Designing a minibinder against antibiotic biosynthesis monooxygenase from Euryarchaeota

Target sequence: MGEDTIFSIGEWTVTPGKEKVFLEKWRDFSQWSLNHINGGRWVYVVQDRERPNKFISFGIWESAEDYAAWRHSTKFKSAFAEFGNLCDKVEYSTSTEVLHRYR

Starting binder sequence: DDDDDDDDDEEAIELMVRIMDEFYDILEKALALRADSGVTLEASERELRREYREKSAELRRRYAKDLSPNQFRVLDQFLEMEFRDALRVVRSRN

Computed backbone of the complex, before any changes:
């Protein structure tokens, strides 16, 4: 389970003043993602408590195939370009799960 | 007047998506060449890196007047993501 799960992680430094628009577009994009990619489990976007224009996004995908389907969709590409226009900086990475605990 | 900014952004986003699609297709073909018999893992990585560098430079030259510096920065991040994913595929065959 854990090592096949892919985490897509984005660090978004949103241009000050564009945070509301950024979150609105993320809401739409995340809903599309979960509706259209069966292996999409969760999408989180969190805001830095000290720097309100800094956000971190997490996507959790059941498999590399599910991640690839999402990542190479036209919807992802257009959303990534749109988010980039709202941001001063974007850093993106993927990781595999090595440990989880649920309650 | 400001309404035209939204139309210009949409056109630039559509162009960026087309470039992303073109680049993805190029990397997929390079990965398929790795599947041919007789190609070593090291040769596959070297070819993939060369394709990434050459195509990235070509795209920058071709679209220099169509995209802003920030839009190129975003595009470069996407292309690097694709390159890293392709490298991961090549290395997973180890």
């Amino acid at each position: 389970m854990g090592e096949d799960t892919i985490f897509s992680i984005g660090e978004w430094t949103v241009t000050p003043g564009k945070e509301k628009v950024f979150l609105e577009k993320w809401r739409d994009f995340s809903q599309w993602s979960l509706n259209h990619i069966n292996g999409g489990r969760w999408v989180y976007v969190v805001q830095d408590r000290e720097r309100p224009n800094k956000f971190i996004s997490f996507g959790i995908w059941e498999s590399a195939e599910d991640y690839a389907a999402w990542r190479h969709s036209t919807k992802f590409k257009s959303a990534f370009a749109e988010f980039g226009n709202l941001c001063d900086k974007v850093e993106y990475s993927t990781s595999t799960e090595v440990l989880h605990r649920y309650r | 007047d400001d309404d035209d900014d939204d139309d210009d952004d949409e056109e630039a986003i559509e162009l960026m998506v087309r470039i992303m699609d073109e680049f993805y297709d190029i990397l997929e073909k390079a990965l398929a060449l790795r599947a041919d018999s007789g190609v070593t893992l090291e040769a596959s990585e070297r070819e993939l890196r060369r394709e990434y560098r050459e195509k990235s430079a070509e795209l920058r030259r071709r679209y220099a007047k169509d995209l802003s510096p920030n839009q190129f920065r975003v595009l470069d991040q996407f292309l690097e993501m694709e390159f890293r994913d392709a490298l991961r595929v090549v290395r997973s065959r180890n």

All structures and effects described here are predictions from a structural model, plausible but unverified by experiment.

The first candidate made two substitutions in the binder, Ile13 to Val in helix 1 and Asp85 to Glu in helix 3. Ile13 had packed on target Ser78, Ala81 and Glu82, and Asp85 had formed a salt bridge with target Arg71. The candidate ranked about level with the starting design, which remained the incumbent, the best design so far. Valine kept the same partners, while glutamate rested on Arg71 without the salt bridge, suggesting some tolerance at both positions.

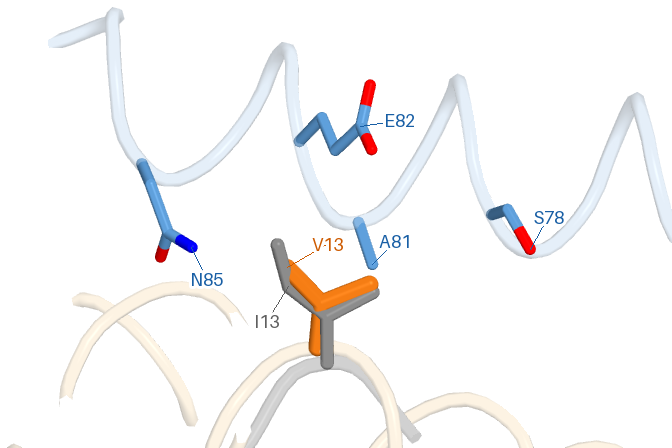
Ile13 to Val beside target Ser78, Ala81, Glu82 and Asn85, with the old side chain gray, the new one orange and the target's residues blue. In every panel, a dashed line is a polar contact in that particular model; some don't hold up in repeat predictions, and the text doesn't count them.

Next came Asn70 to Thr in helix 3, where the asparagine only grazed target Gly84, Asn85 and Cys87. Predicted affinity was essentially unchanged, and the incumbent stayed. Threonine brushed the same residues, so one small polar side chain apparently served as well as another.

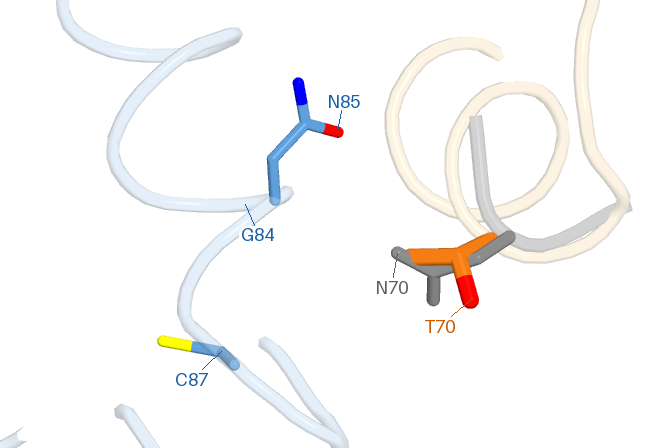
Asn70 to Thr, with target Gly84, Asn85 and Cys87.

The third candidate combined Leu59 to Val, Gln77 to Leu and Asp85 to Glu. Leu59, in helix 2, had no stable target contact, Gln77 lay against target Phe80, and Asp85 paired with target Arg71. This candidate outperformed the incumbent in silico, and all three substitutions were carried forward. Leu77 reached target Val90 as well as Phe80, while Val59 and Glu85 made no lasting contact. Binder Tyr24 gained hydrogen bonds to target Lys77 and the His72 backbone. Covering a nonpolar patch with leucine is a plausible explanation, though that substitution was not tested alone.

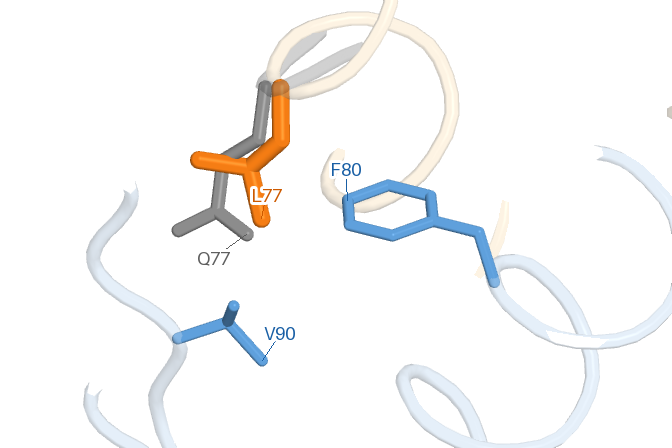
Gln77 to Leu, with target Phe80 and Val90.

Ile13 to Met, Val17 to Ile and Arg84 to Leu were then tried together. Ile13 and Val17 sat against the target helix around Ser78, and Arg84 donated a hydrogen bond to the backbone of target Tyr92. The result ranked lower and was dropped. Ile17 kept valine's partners, but Met13 lost Ser78, and Leu84, whose side chain cannot hydrogen bond, lost steady contact. Either loss could have contributed.

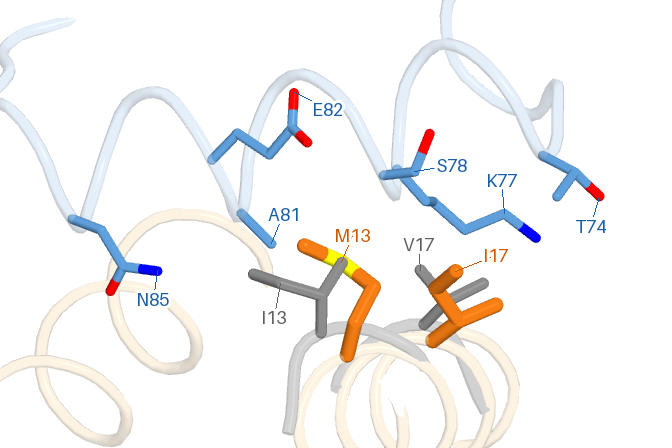
Ile13 to Met and Val17 to Ile, with target Thr74, Lys77, Ser78, Ala81, Glu82 and Asn85.

Binder Glu82 to Tyr replaced a helix 3 residue that formed a salt bridge with target Arg71. The candidate was predicted to bind more weakly. Tyrosine leaned on target His72, binder Tyr24 lost its hydrogen bonds, and binder Glu85 took over the pairing with Arg71. That replacement salt bridge apparently did not make up for removing the acid at position 82.

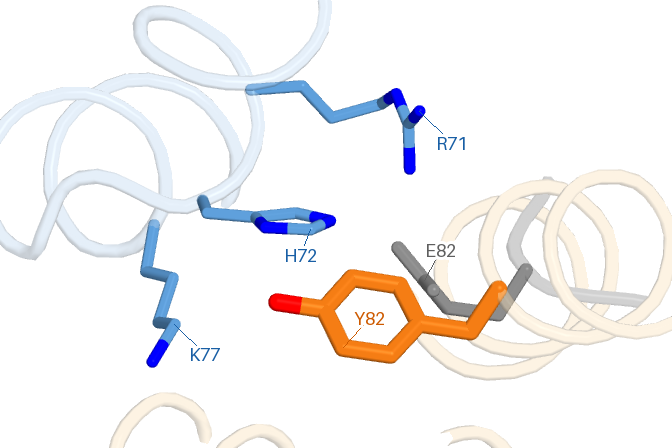
Binder Glu82 to Tyr, with target Arg71, His72 and Lys77.

The same partner of target Arg71 was changed again with Glu82 to Trp. This candidate ranked far lower. The model could not place it on the target with confidence, so its contacts are unknown. A bulky, uncharged ring probably suits this polar site poorly.

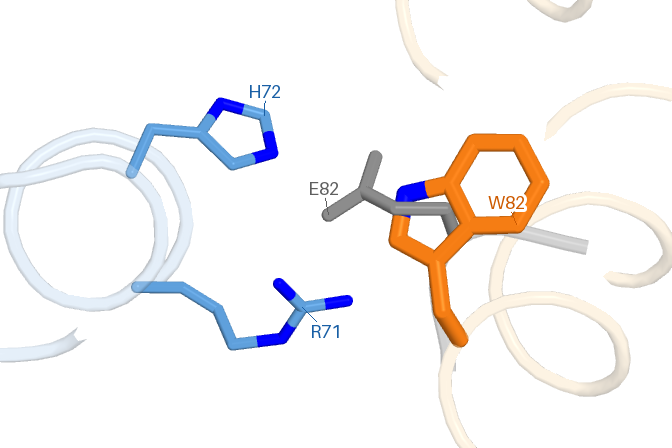
Binder Glu82 to Trp, laid onto the earlier design's pose, with target Arg71 and His72.

Another candidate carried Val74 to Pro, Phe78 to Leu and Arg84 to Phe, all in helix 3. Val74 had touched target Phe80 and Gly84, Phe78 had nestled among target Arg71, Phe76, Lys77 and Phe80, and Arg84 had bonded to the target Tyr92 backbone. It underperformed badly in silico, and no reliable binding arrangement emerged. Proline may have distorted the helix, but the loss of the central ring or of the arginine could also have mattered.

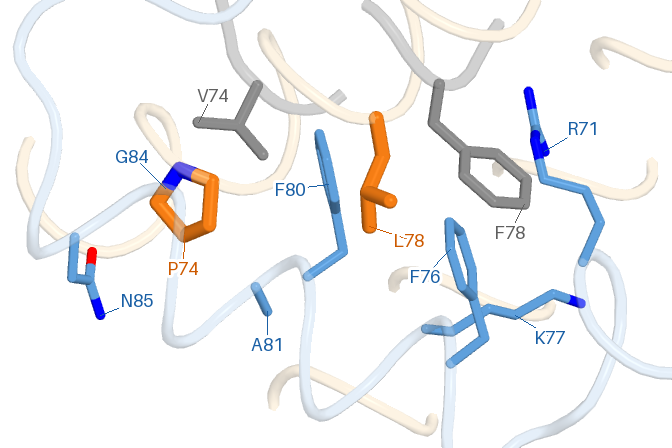
Phe78 to Leu and Val74 to Pro, with target Arg71, Phe76, Lys77, Phe80, Ala81, Gly84 and Asn85.

Val74 to Thr and Leu77 to Ile altered two binder residues flanking target Phe80, the first also touching target Gly84 and the second target Val90. Predicted affinity was higher, and the pair became part of the incumbent. Thr74 retained only Phe80, and Ile77 kept both partners. Binder Gln71 gained a hydrogen bond to target Asn85, while binder Arg73 lost one to the target Cys87 backbone and binder Phe78 slipped off target Arg71. These mixed changes do not clearly explain the gain.

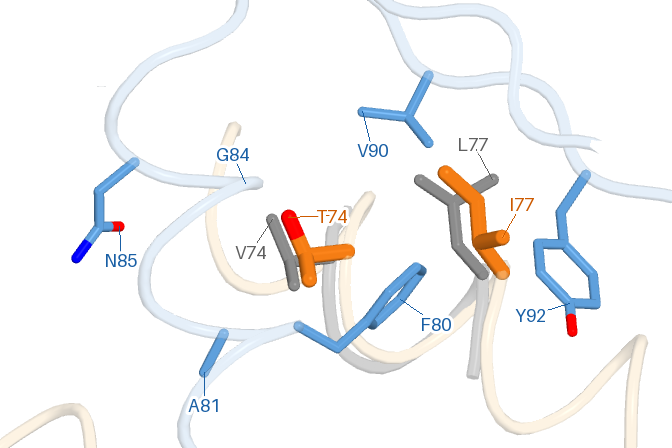
Val74 to Thr and Leu77 to Ile, with target Phe80, Ala81, Gly84, Asn85, Val90 and Tyr92.

Met81 to Phe was paired with Arg88 to His. Met81 had lain among target Arg71, Phe76, Phe80 and Tyr92, and Arg88 had hydrogen bonded to target Thr94. The candidate was predicted to bind much more weakly. Phe81 left Phe76 and Phe80 for target Tyr67, Ser93 and Thr94, and His88 made no stable contact. A rigid ring may fit less well than flexible methionine, although the lost hydrogen bond could share the blame.

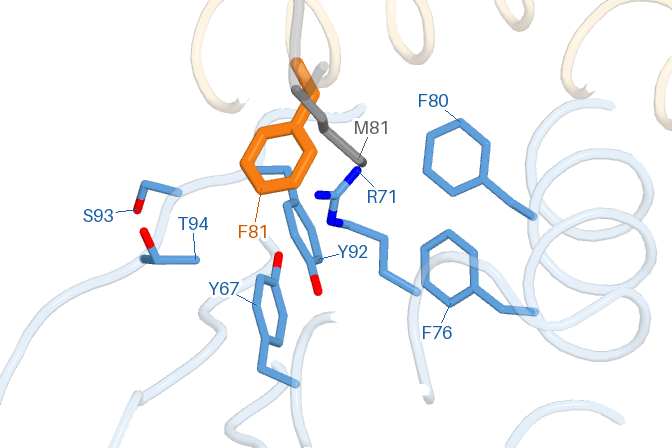
Met81 to Phe, with target Tyr67, Arg71, Phe76, Phe80, Tyr92, Ser93 and Thr94.

The tenth candidate brought together Val17 to Ile, Arg18 to Glu and Ile77 to Gln. Val17 packed on target Lys77 and Ser78, Arg18 had no steady partner, and Ile77 covered target Phe80 and Val90. It ranked below the incumbent. Ile17 and Glu18 left their own contacts unchanged, but Gln77 lost Val90, and binder Ile13 and Tyr24 also lost interactions. Returning a polar amide to the nonpolar patch may have been costly.

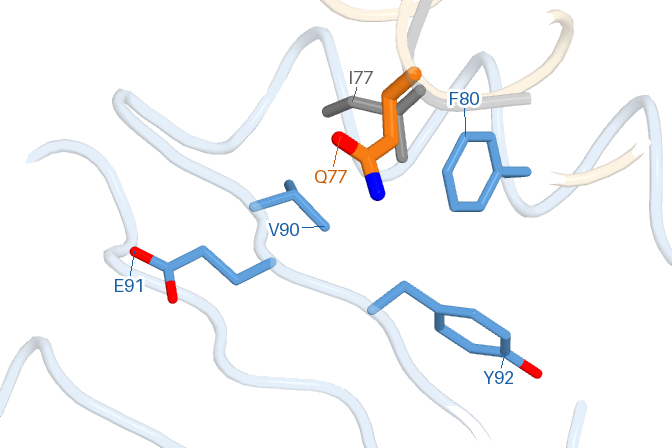
Ile77 to Gln, with target Phe80, Val90, Glu91 and Tyr92.

Ile13 to Phe, Phe78 to Tyr and Glu85 to Lys followed. Ile13 rested on target Ser78, Ala81 and Glu82, Phe78 on target Phe76, Lys77 and Phe80, and Glu85 only skimmed target Tyr67 and Arg71. Predicted affinity was far lower. Phe13 traded Ser78 for target Asn85, Tyr78 added a hydrogen bond to the Arg71 backbone, and Lys85 drifted toward target Ala68 and His72. Binder Arg88 lost its bond to target Thr94. Bulk at position 13 or positive charge near Arg71 might have been responsible, but this candidate could not separate the three effects.

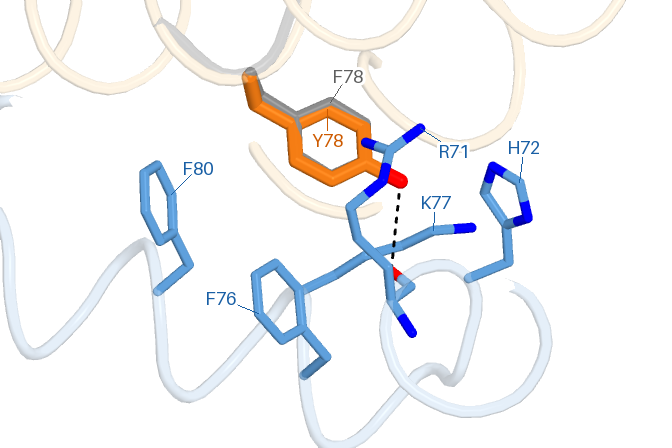
Phe78 to Tyr, with target Arg71, His72, Phe76, Lys77 and Phe80.

Binder Glu82 to Arg reversed the charge of a residue that now both paired with target Arg71 and hydrogen bonded to target His72. This substitution was expected to hurt severely. Arg82 kept a hydrogen bond to His72 but brought its positive charge close to Arg71. Repulsion in place of attraction is the likely cause, and a new salt bridge from binder Glu85 to Arg71 did not rescue the candidate.

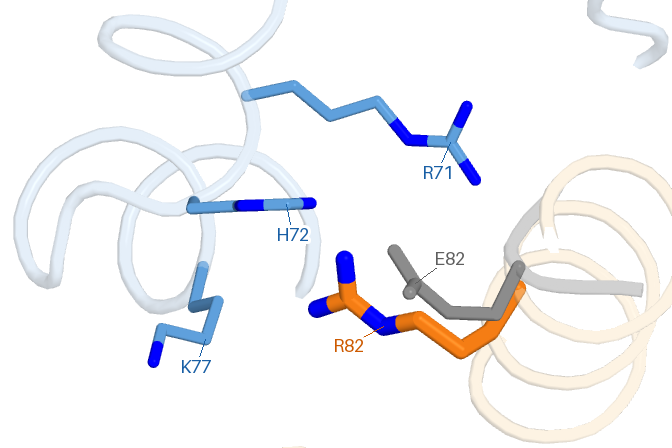
Binder Glu82 to Arg, with target Arg71, His72 and Lys77.

Glu85 to Pro changed a helix 3 residue that had only glancing contact with target Tyr67 and Arg71. The candidate fell far below the incumbent in the ranking. Proline made no stable target contact, and binder Tyr24 lost its hydrogen bonds. Since glutamate had touched so little, the damage probably came through the backbone: proline lacks the amide hydrogen that a regular helix needs.

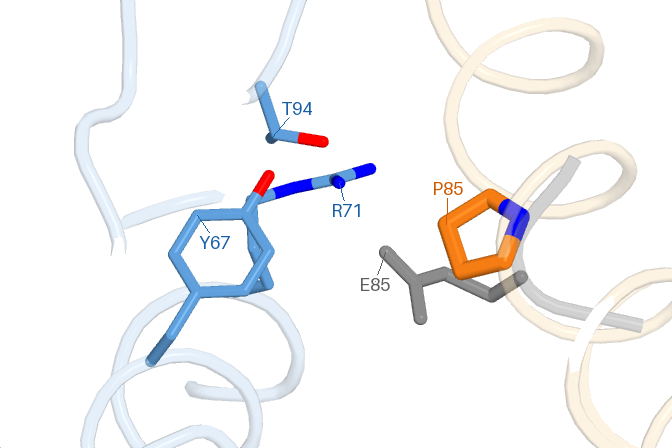
Glu85 to Pro, with target Tyr67, Arg71 and Thr94.

Phe78 to Tyr was then made alone, at the ring that packed on target Phe76, Lys77 and Phe80. The candidate was predicted to bind more tightly and became the incumbent. Tyrosine preserved that packing, touched target Arg71 and hydrogen bonded to its backbone, so the added hydroxyl probably supplied an anchor without sacrificing the aromatic fit. Binder Tyr24 lost its hydrogen bonds here too, suggesting they were dispensable. In hindsight, the trouble in the earlier triple substitution likely came from Phe13, Lys85 or both.

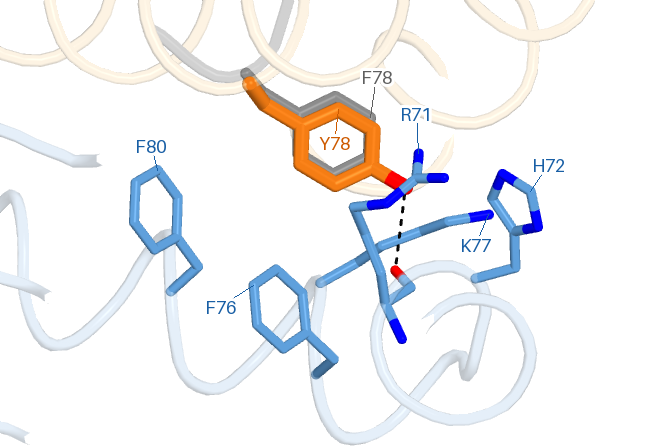
Phe78 to Tyr, with target Arg71, His72, Phe76, Lys77 and Phe80.

The next candidate contained Tyr78 to Thr, Glu82 to Ser and Arg88 to Lys. Tyr78 had filled the space among target Arg71, Phe76, Lys77 and Phe80, Glu82 had engaged target Arg71 and His72, and Arg88 had bonded to target Thr94. In silico it underperformed by a wide margin. Thr78 reached only Phe80, Ser82 offered Arg71 just a neutral hydrogen bond, and Lys88 had no lasting partner. Binder Glu85 picked up Arg71 and His72, but that seemingly could not offset the combined losses.

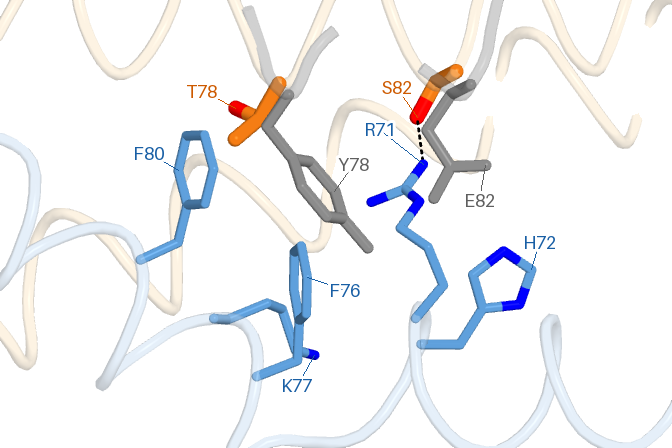
Binder Tyr78 to Thr and Glu82 to Ser, with target Arg71, His72, Phe76, Lys77 and Phe80.

Met81 to Phe returned, this time with Glu82 to Asp. The methionine had packed on target Arg71, Phe76, Phe80 and Tyr92, and the glutamate had held target Arg71 and His72. Predicted affinity was lower. Aspartate kept both polar interactions, whereas Phe81 again abandoned Phe76 and Phe80, and binder Tyr24 came off His72. The repeated shift casts suspicion on phenylalanine, though the shorter acid may also have contributed.

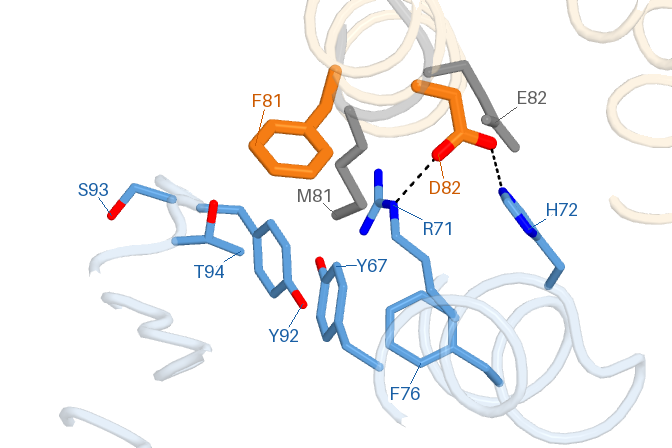
Binder Met81 to Phe and Glu82 to Asp, with target Tyr67, Arg71, His72, Phe76, Tyr92, Ser93 and Thr94.

Lys29 to Arg, Ile77 to Gln and Glu85 to Asp were tested as a group. Lys29, in helix 1, had no steady target contact, Ile77 lay on target Phe80 and Val90, and Glu85 rested against target Arg71. The candidate ranked lower. Arg29 found no partner, Gln77 kept its packing and added a hydrogen bond to the Val90 backbone, and Asp85 formed a salt bridge with Arg71, while binder Met81 lost target Phe76. The new polar bonds may not have repaid the cost of stripping water from those groups.

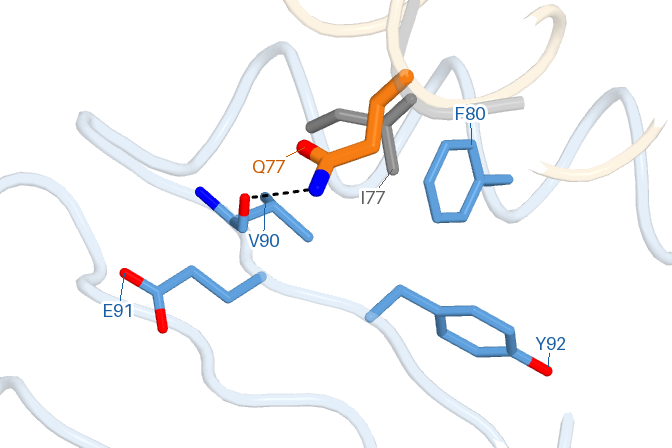
Ile77 to Gln, with target Phe80, Val90, Glu91 and Tyr92.

Val17 to Phe was combined with Glu82 to Ile. The valine had touched target Lys77 and Ser78, and the glutamate had bonded to target Arg71 and His72. Much weaker binding was predicted. The binder settled in a different pose, with Phe17 on target Phe76 and Lys77 and Ile82 lacking stable contact. Added bulk on helix 1, the missing salt bridge or both could have displaced it.

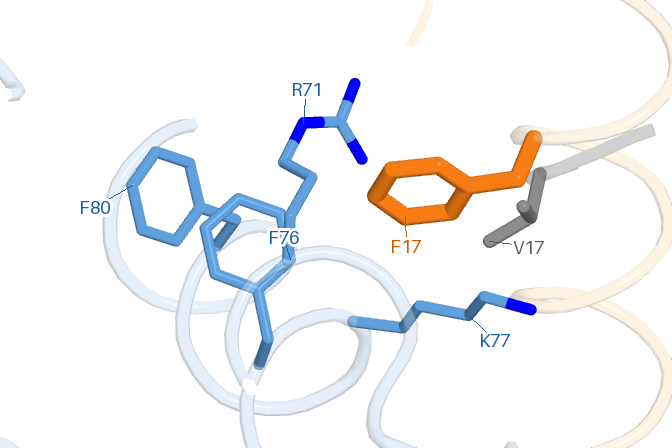
Val17 to Phe, with the old binder laid onto the new pose, beside target Arg71, Phe76, Lys77 and Phe80.

The best design overall was therefore the candidate that introduced Phe78 to Tyr alone. It ranked far higher than the start, had a confidently predicted interface, and differed from the start by Leu59 to Val, Val74 to Thr, Gln77 to Ile, Phe78 to Tyr and Asp85 to Glu.

Final binder sequence: DDDDDDDDDEEAIELMVRIMDEFYDILEKALALRADSGVTLEASERELRREYREKSAEVRRRYAKDLSPNQFRTLDIYLEMEFREALRVVRSRN

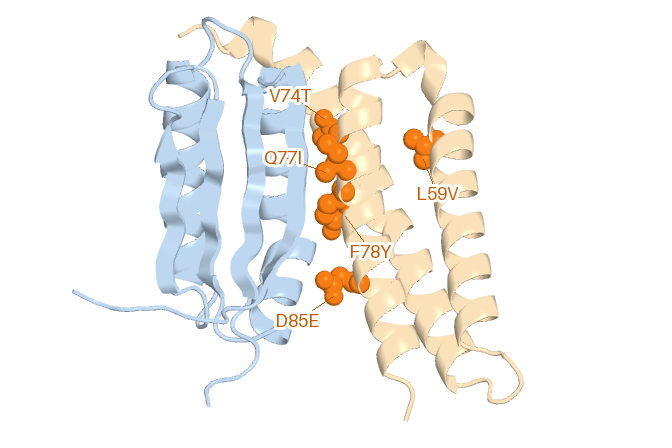
The final complex, with the target pale blue, the binder pale orange and the side chains that differ from the start as orange spheres.

For this target, the predictions favor an interface centered on binder helix 3. Position 78 does best with tyrosine, which packs among target Phe76, Lys77 and Phe80 and bonds to the Arg71 backbone. Position 82 calls for an acid, with glutamate facing target Arg71 and His72. These preferences rest on single substitutions. Grouped substitutions suggest, less firmly, a branched nonpolar residue at 77 over target Phe80 and Val90, threonine at 74, flexible methionine at 81, and arginine at 88 for target Thr94. On binder helix 1, the favored design keeps aliphatic residues at 13, 16, 17 and 20 against the target helix, Asp21 paired with target Lys77, and Tyr24 on target His72. The predictions argue against proline in helix 3 and against a positive or aromatic side chain at 82, and more tentatively against large rings at 13, 17 and 81, glutamine at 77 and lysine at 85.